Sequence changes in a minibinder against an Acinetobacter DUF2059 domain-containing protein

The target is a DUF2059 domain-containing protein from Acinetobacter.

Target sequence: MKKFNQTLSCILLSVCSFSIFAQPATSTSVERAMELSDIKATLAQSQKEMRPVYDKQAEEMLKKIFNTLTLNAEQKKAAHQIADVTESFSNKLISDPKFLQMLKNTYMQTFTEEEVLANIQFLETPIGQSINKKNSLLMSKIMQNSMEMSSQMMQDPKIQKEVNQKIEKILMPLFEQKEKVNNGNIHAD

Starting binder sequence: VAALMAGMAESNRLTDEAAELYRRYEESDDPEEREELLEKVIDLATEAQIKVPLGSIEDHVAAM

Co-folded model of the target and the binder:
């Protein structure tokens, strides 16, 4: 009886030892971290901050479709309305329970329990809350600056030509090989 | 940021296709073809606008 209980205790200790090594995040801990970060409100704020990007993208689309450099008043109004629809779509997505469940599952698959618990401890501090609330603003500024840098590179014909020349060097051998096969098939006919 | 840039690139590709179909719509005299072309333009325009916030949300989630 005592030896049988000691054997069972050794098995239980072995099982507890597995909990020390890189365990996946639990549903409970991830839910707590998502609650502390106020993830729905944070993502909603991020989409409000992205509104100038959505306005610009709608305007650029209309310029291409209508083949114009300058939108008239009706087209500018339409671009603004399209951006309203785009922002409304994004807000519906981030509020969808299926989307929030996907986020939770992805966090559980990505982070260990130890990492999530450390994040919870951080988010329970006043400084942790302050950083969390500023994250959407920081990301929106980084995106806006990155879009500006990418747009300037696209407007530089030297950079565009360098990229084009590299792509040409890669593709031309493939086009030439394809032409040889087609010519061989023609002769075989 | 990467997801936003990929979304914008795909949006631009869809917009170029929409612009081509709109030109075909303007040139067509067939009422059935005009209706079909315009429907495709609207579908492409819709998808083009959706790709940008999907990329933005993905990048914001990754930053959290």
């Amino acid at each position: 009886m005592k030896k049988f209980n000691q054997t069972l205790s050794c098995i239980l200790l072995s099982v507890c030892s597995f909990s020390i090594f890189a365990q996946p995040a639990t549903s409970t801990s991830v839910e707590r971290a998502m609650e502390l970060s106020d993830i729905k409100a944070t993502l909603a704020q991020s989409q409000k901050e992205m509104r100038p990007v959505y306005d610009k993208q709608a305007e650029e689309m209309l310029k291409k479709i209508f083949n114009t450099l300058t939108l008239n008043a009706e087209q500018k109004k339409a671009a603004h309305q399209i951006a309203d629809v785009t922002e409304s779509f994004s807000n519906k997505l981030i509020s969808d329970p299926k989307f929030l469940q996907m986020l939770k599952n992805t966090y559980m698959q990505t982070f260990t329990e130890e990492e999530v618990l450390a994040n919870i401890q951080f988010l329970e501090t006043p400084i942790g809350q302050s950083i969390n609330k500023k994250n959407s603003l920081l990301m929106s500024k980084i995106m806006q600056n990155s879009m500006e840098m990418s747009s300037q590179m696209m407007q530089d014909p030297k950079i565009q030509k360098e990229v084009n020349q590299k792509i040409e060097k890669i593709l031309m051998p493939l086009f030439e090989q394809k032409e040889k096969v087609n010519n061989g098939n023609i002769h075989a006919d | 940021v990467a997801a936003l840039m990929a979304g914008m690139a795909e949006s631009n590709r869809l917009t170029d296709e929409a612009a081509e179909l709109y030109r075909r719509y303007e040139e067509s005299d067939d009422p059935e073809e005009r209706e079909e072309l315009l429907e495709k333009v609207i579908d492409l325009a819709t998808e083009a606008q959706i790709k940008v916030p999907l990329g933005s949300i993905e990048d914001h989630v990754a930053a959290m």

All structures and mutation effects described here are inferred from computer predictions rather than measured.

Step 1. Predicted binding by the L4F+A45S variant surpasses that of the starting design. In the binder's first helix, F4 keeps leucine's contacts with target M50, M143 and M147 and also reaches V53. S45, in the second helix, meets target M61 as alanine did. An aromatic ring plausibly fills the methionine-rich patch better, although the mutations are not tested separately. Both are carried forward.

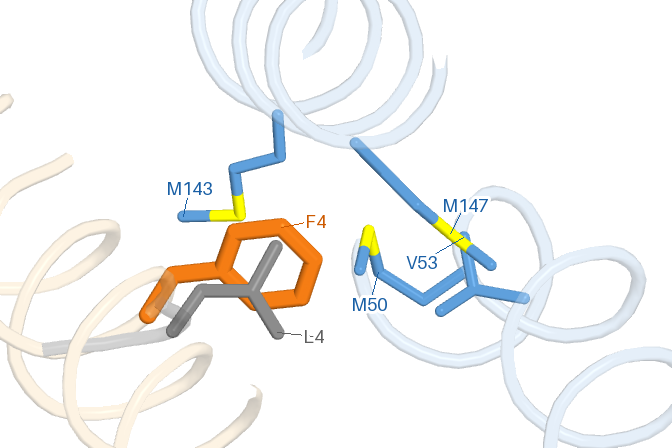
L4F beside target M50, V53, M143 and M147, with the old side chain gray, the new one orange and target residues blue. Each close-up shows one of several predicted models, with close polar atoms joined by dashes; the discussion ignores those that don't recur across predictions.

Step 2. Per the model, V52I+I57L moves binding neither up nor down relative to the best design so far. In the second helix, I52 adds target Q57 to its contact with Y54, while L57 keeps target Q47, S90 and I94 but loses F99. These similar hydrophobic side chains appear to be tolerated, but neither is kept.

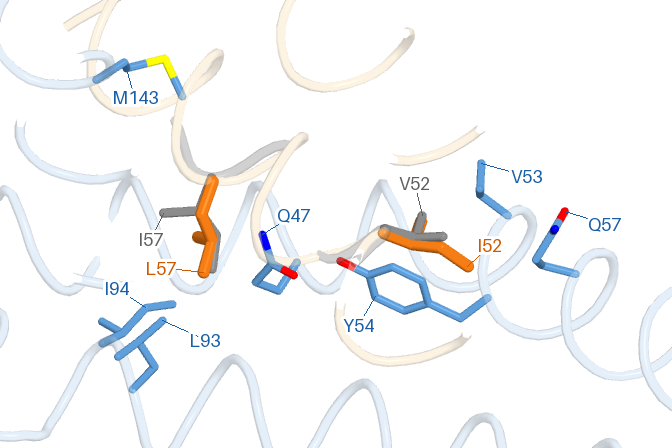
V52I and I57L near target Q47, Y54, Q57 and I94, with the old binder laid onto the new pose.

Step 3. With F4L+Y22M+Q49W+V52S, the binder is expected to grip the target far worse. No reliable complex emerges, so the new contacts are unknown. The mutations disturb the binder's hold on target M50 (through F4), I65 and F66 (Y22), M61 and I82 (Q49), and Y54 (V52). No single one can be blamed, and all are dropped.

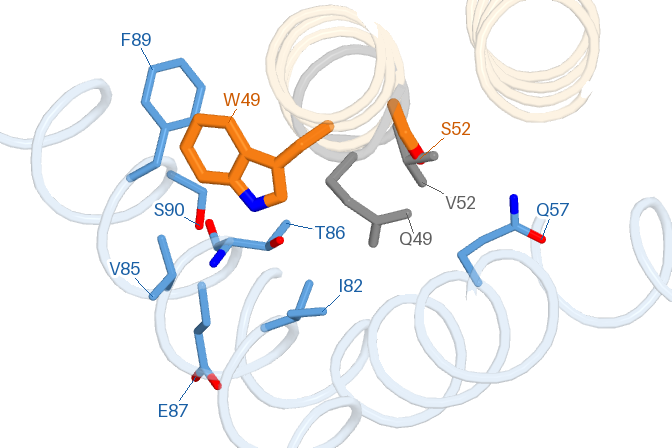
Q49W and V52S near target Q57, I82 and T86, with the variant laid onto the earlier pose.

Step 4. F4L+S56N weakens predicted affinity and is discarded. L4 loses target V53 and M147. In the second helix, N56 trades serine's contact with target M143 for one with M50 and a hydrogen bond to S46. That new bond may not make up for thinner packing at position 4.

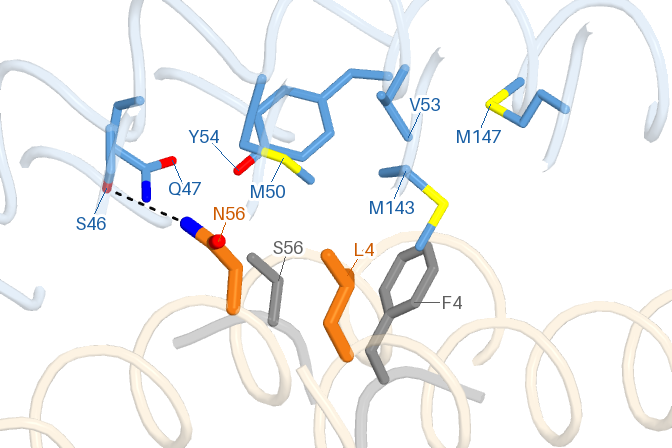
F4L and S56N among target S46, M50, V53, M143 and M147.

Step 5. F4L+P53D renders the binder less potent in the model and is set aside. L4 now misses target M50 and V53. Binder P53 lay against target Y54, T86 and F89, whereas aspartate only hydrogen-bonds to Y54. A charge among aromatic rings may be costly, though the loss of F4 could also explain the result.

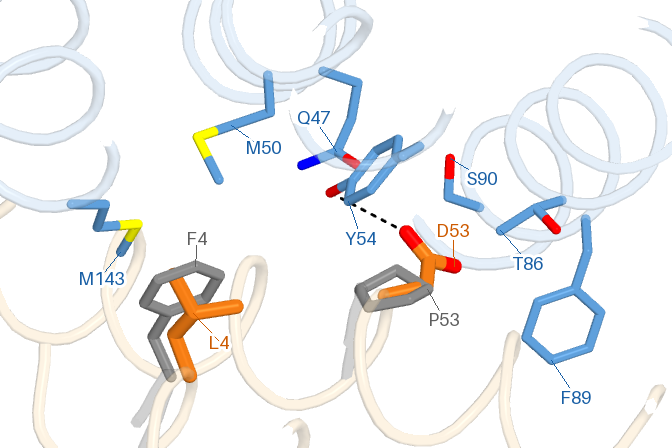
P53D and F4L with target M50, Y54, T86, F89 and M143.

Step 6. Computed binding by the D16N+H60Y variant resembles that of the best design so far, which stays unchanged. In the first helix, N16 replaces a salt bridge to target K64 with a hydrogen bond, suggesting that the charge is dispensable. Near the end of the second helix, Y60 fills histidine's site among target S46, M50, M139 and M143 and hydrogen-bonds to the backbone of S136 and S140.

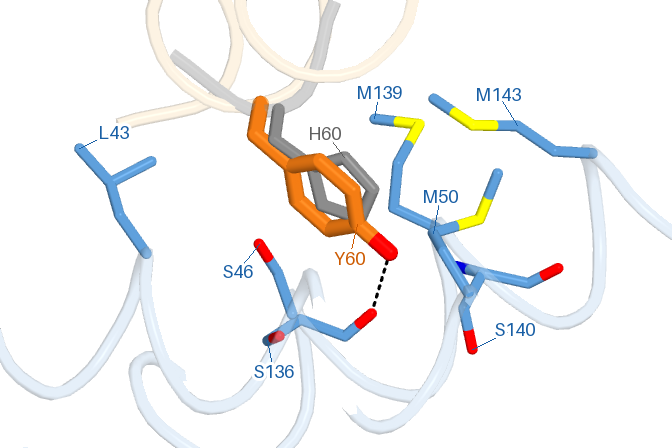
H60Y among target S46, M50, S136, M139, S140 and M143.

Step 7. Y22M+A48K+P53L+I57H moves modelled binding sharply downward and is not kept. The complex is too uncertain to read. Binder A48 only grazed target M61, but Y22, P53 and I57 all had hydrophobic partners. Placing a polar histidine where isoleucine met target I94 and F99 is one possible cause among several.

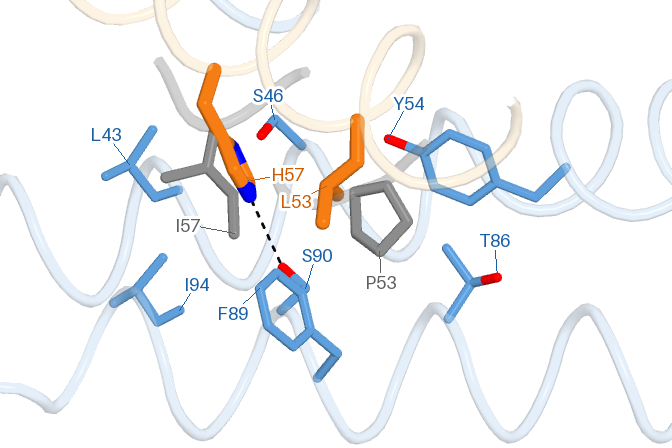
I57H and P53L near target Y54, T86, F89, S90 and I94.

Step 8. With T15I+D16W+P53A+S56V, the binder is predicted to grip the target better, and all four mutations are carried forward. I15 keeps threonine's contacts with target M61 and K64, and W16 rests against K64 in place of the salt bridge. A53 retains only target Y54, while V56 adds M50 and Y54 to its contact with M143. More nonpolar packing may account for the gain, and replacing proline may steady the second helix, but the contributions cannot be separated.

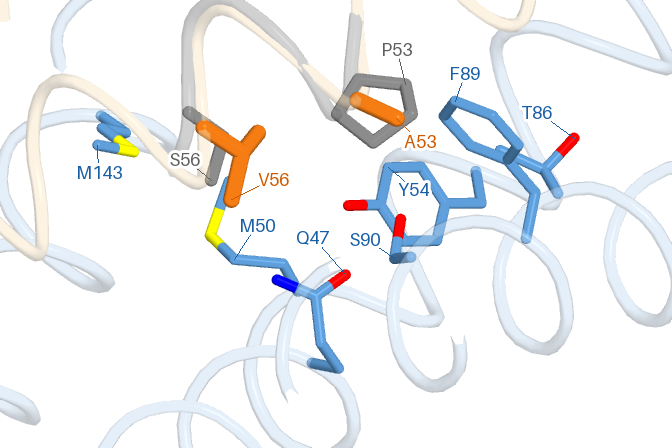
P53A and S56V beside target M50, Y54, T86, F89 and M143.

Step 9. D59M+H60T greatly weakens predicted affinity and is dropped. M59 adds target M139 to its contact with M143. T60, however, reaches only target L43 and S46, hydrogen-bonding to the latter, and gives up M50, S136, M139, S140 and M143. Since tyrosine was tolerated here, threonine is probably too small for the site.

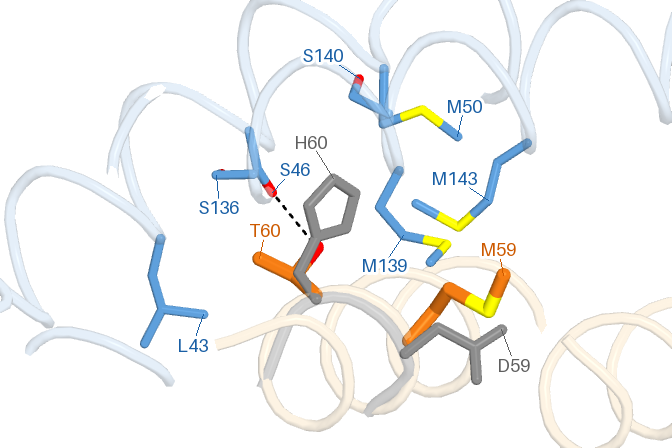
H60T and D59M with target L43, S46, M139, S140 and M143.

Step 10. Q49W+G55M renders the binder far less potent in the prediction, with no dependable pose, and is discarded. Binder G55 had no consistent partner, while Q49 sat against target M61 and I82. As in step 3, tryptophan may be too bulky for that space.

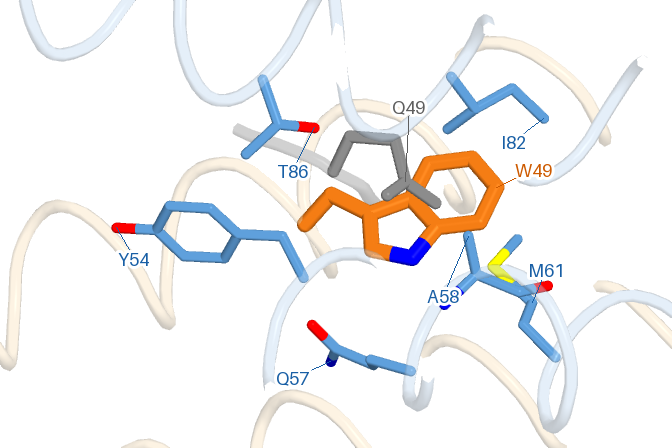
Q49W among target Y54, Q57, A58, M61, I82 and T86.

Step 11. Predicted binding by the V52D+I57M variant trails far behind that of the best design so far, and it is set aside without a credible pose. Binder V52 had covered target Y54 and Q57, and I57 had met S90, I94 and F99. Position 52 tolerated isoleucine but fares badly in variants with serine or aspartate, hinting that it needs a nonpolar side chain.

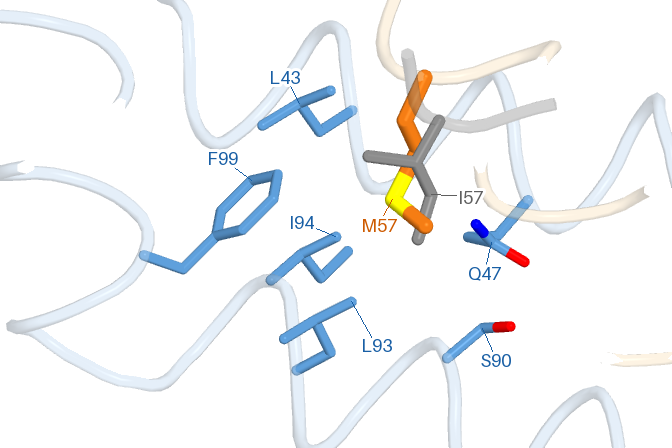
I57M near target L43, Q47, S90, L93, I94 and F99.

Step 12. Per the model, V1A+F4L+N12K+V61P moves binding steeply downward, leaves the complex uncertain and is not kept. The first two mutations shrink side chains that met target M139, I142 and M143, while binder N12 had hardly touched the target. Proline may distort the helix where binder V61 met target L43 and L103.

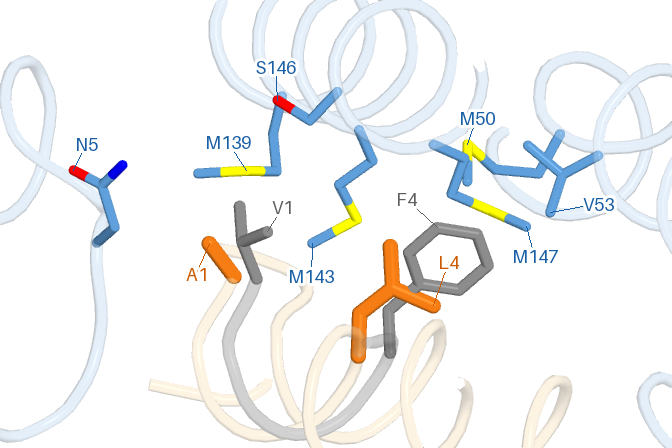
F4L and V1A near target M50, V53, M139, M143 and M147.

Step 13. With N12F+S45L, the binder is expected to grip the target worse, and both mutations are dropped. F12 only brushes target Q57, as asparagine did. L45 keeps target M61 and gains I65, which binder A18 loses. These contacts do not clearly explain the decline.

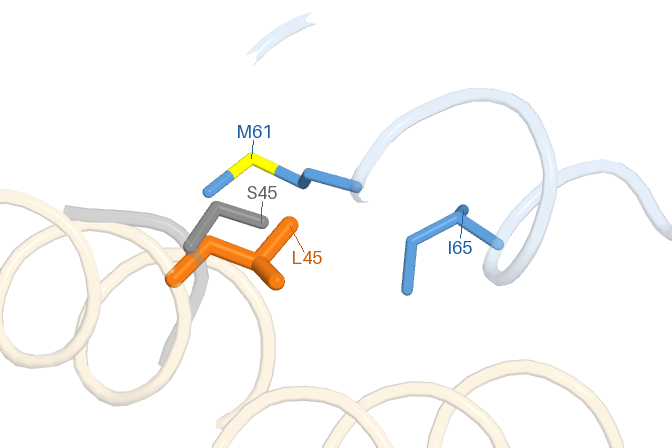
S45L beside target M61 and I65.

Step 14. F4L+M8T+N12Y+A19W greatly weakens computed affinity and is discarded, with no trustworthy complex to inspect. Within the first helix, it shortens the two side chains that met target M147 and adds bulk near target Q57 and K64. Either lost packing or crowding could be responsible.

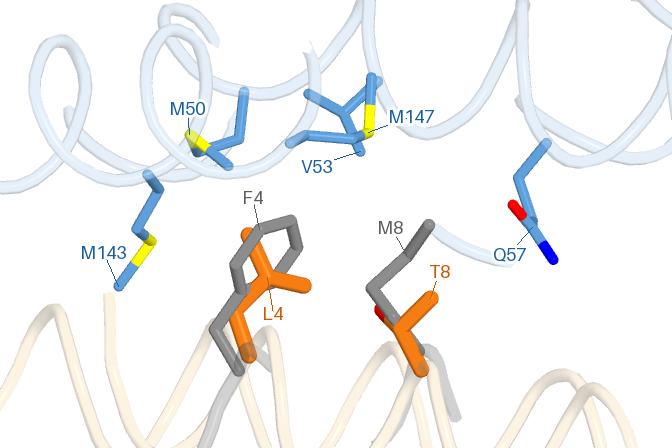
F4L and M8T near target M50, V53, Q57 and M147, with the variant laid onto the earlier pose.

Step 15. M5A+Q49M renders the binder more potent in the model, and both mutations are carried forward. A5 gives up a contact with target S146. M49 keeps glutamine's partners, target M61 and I82, and adds Y54, Q57, A58 and T86. Binder N12 also regains a hydrogen bond to target Q57. A flexible, nonpolar methionine fitting this pocket is the likelier source of the gain, though it is not tested alone.

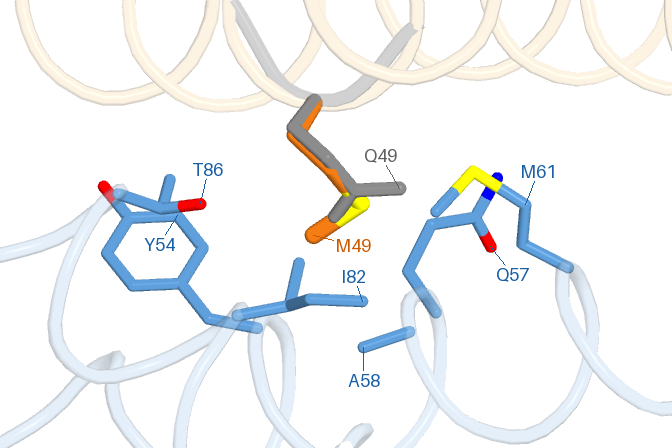
Q49M among target Y54, Q57, A58, M61, I82 and T86.

Step 16. Predicted binding by the M49W+V56W variant falls far below that of the best design so far, and it is dropped. No convincing pose forms once large, rigid rings replace binder M49 in its pocket and V56 against target M50 and Y54. Every variant with W49 has this result, which suggests crowding, although each carries other mutations.

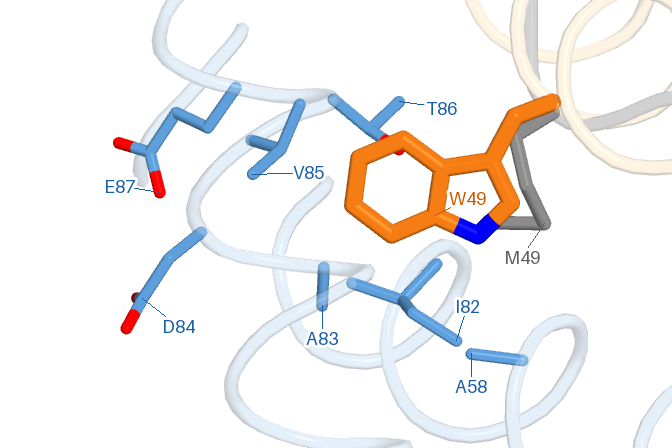
M49W near target A58, I82 and T86, with the variant laid onto the earlier pose.

The best design overall comes from step 15 and carries L4F+M5A+T15I+D16W+A45S+Q49M+P53A+S56V. Its modelled interface is confident, and it is predicted to bind far better than the starting design.

Final binder sequence: VAAFAAGMAESNRLIWEAAELYRRYEESDDPEEREELLEKVIDLSTEAMIKVALGVIEDHVAAM

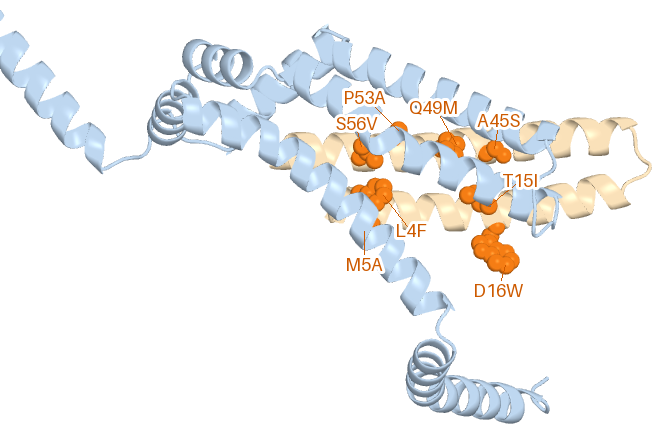
The final complex, with the target pale blue, the binder pale orange and side chains that differ from the start as orange spheres.

For this target, the predictions favor two helices presenting closely fitted, mostly nonpolar side chains. Binder position 4 suits phenylalanine against target M50, V53, M143 and M147. Position 49 suits a flexible methionine between target Y54, M61 and I82, and position 60 a histidine or tyosine-sized polar ring that can pack on methionines while hydrogen-bonding to target S140. Positions 52, 56 and 57 favor branched aliphatic residues against target M50, Y54 and I94. Near target K64, nonpolar residues at 15 and 16 can stand in for the salt bridge, while binder S11 and N12 supply hydrogen bonds to target Q57.

The predictions disfavor leucine at 4, tryptophan at 49, a short side chain at 60, serine or aspartate at 52, and aspartate at 53. Because these mutations all came in combinations, the warnings are inferences, strongest at positions 4 and 49, where the pattern recurs most often.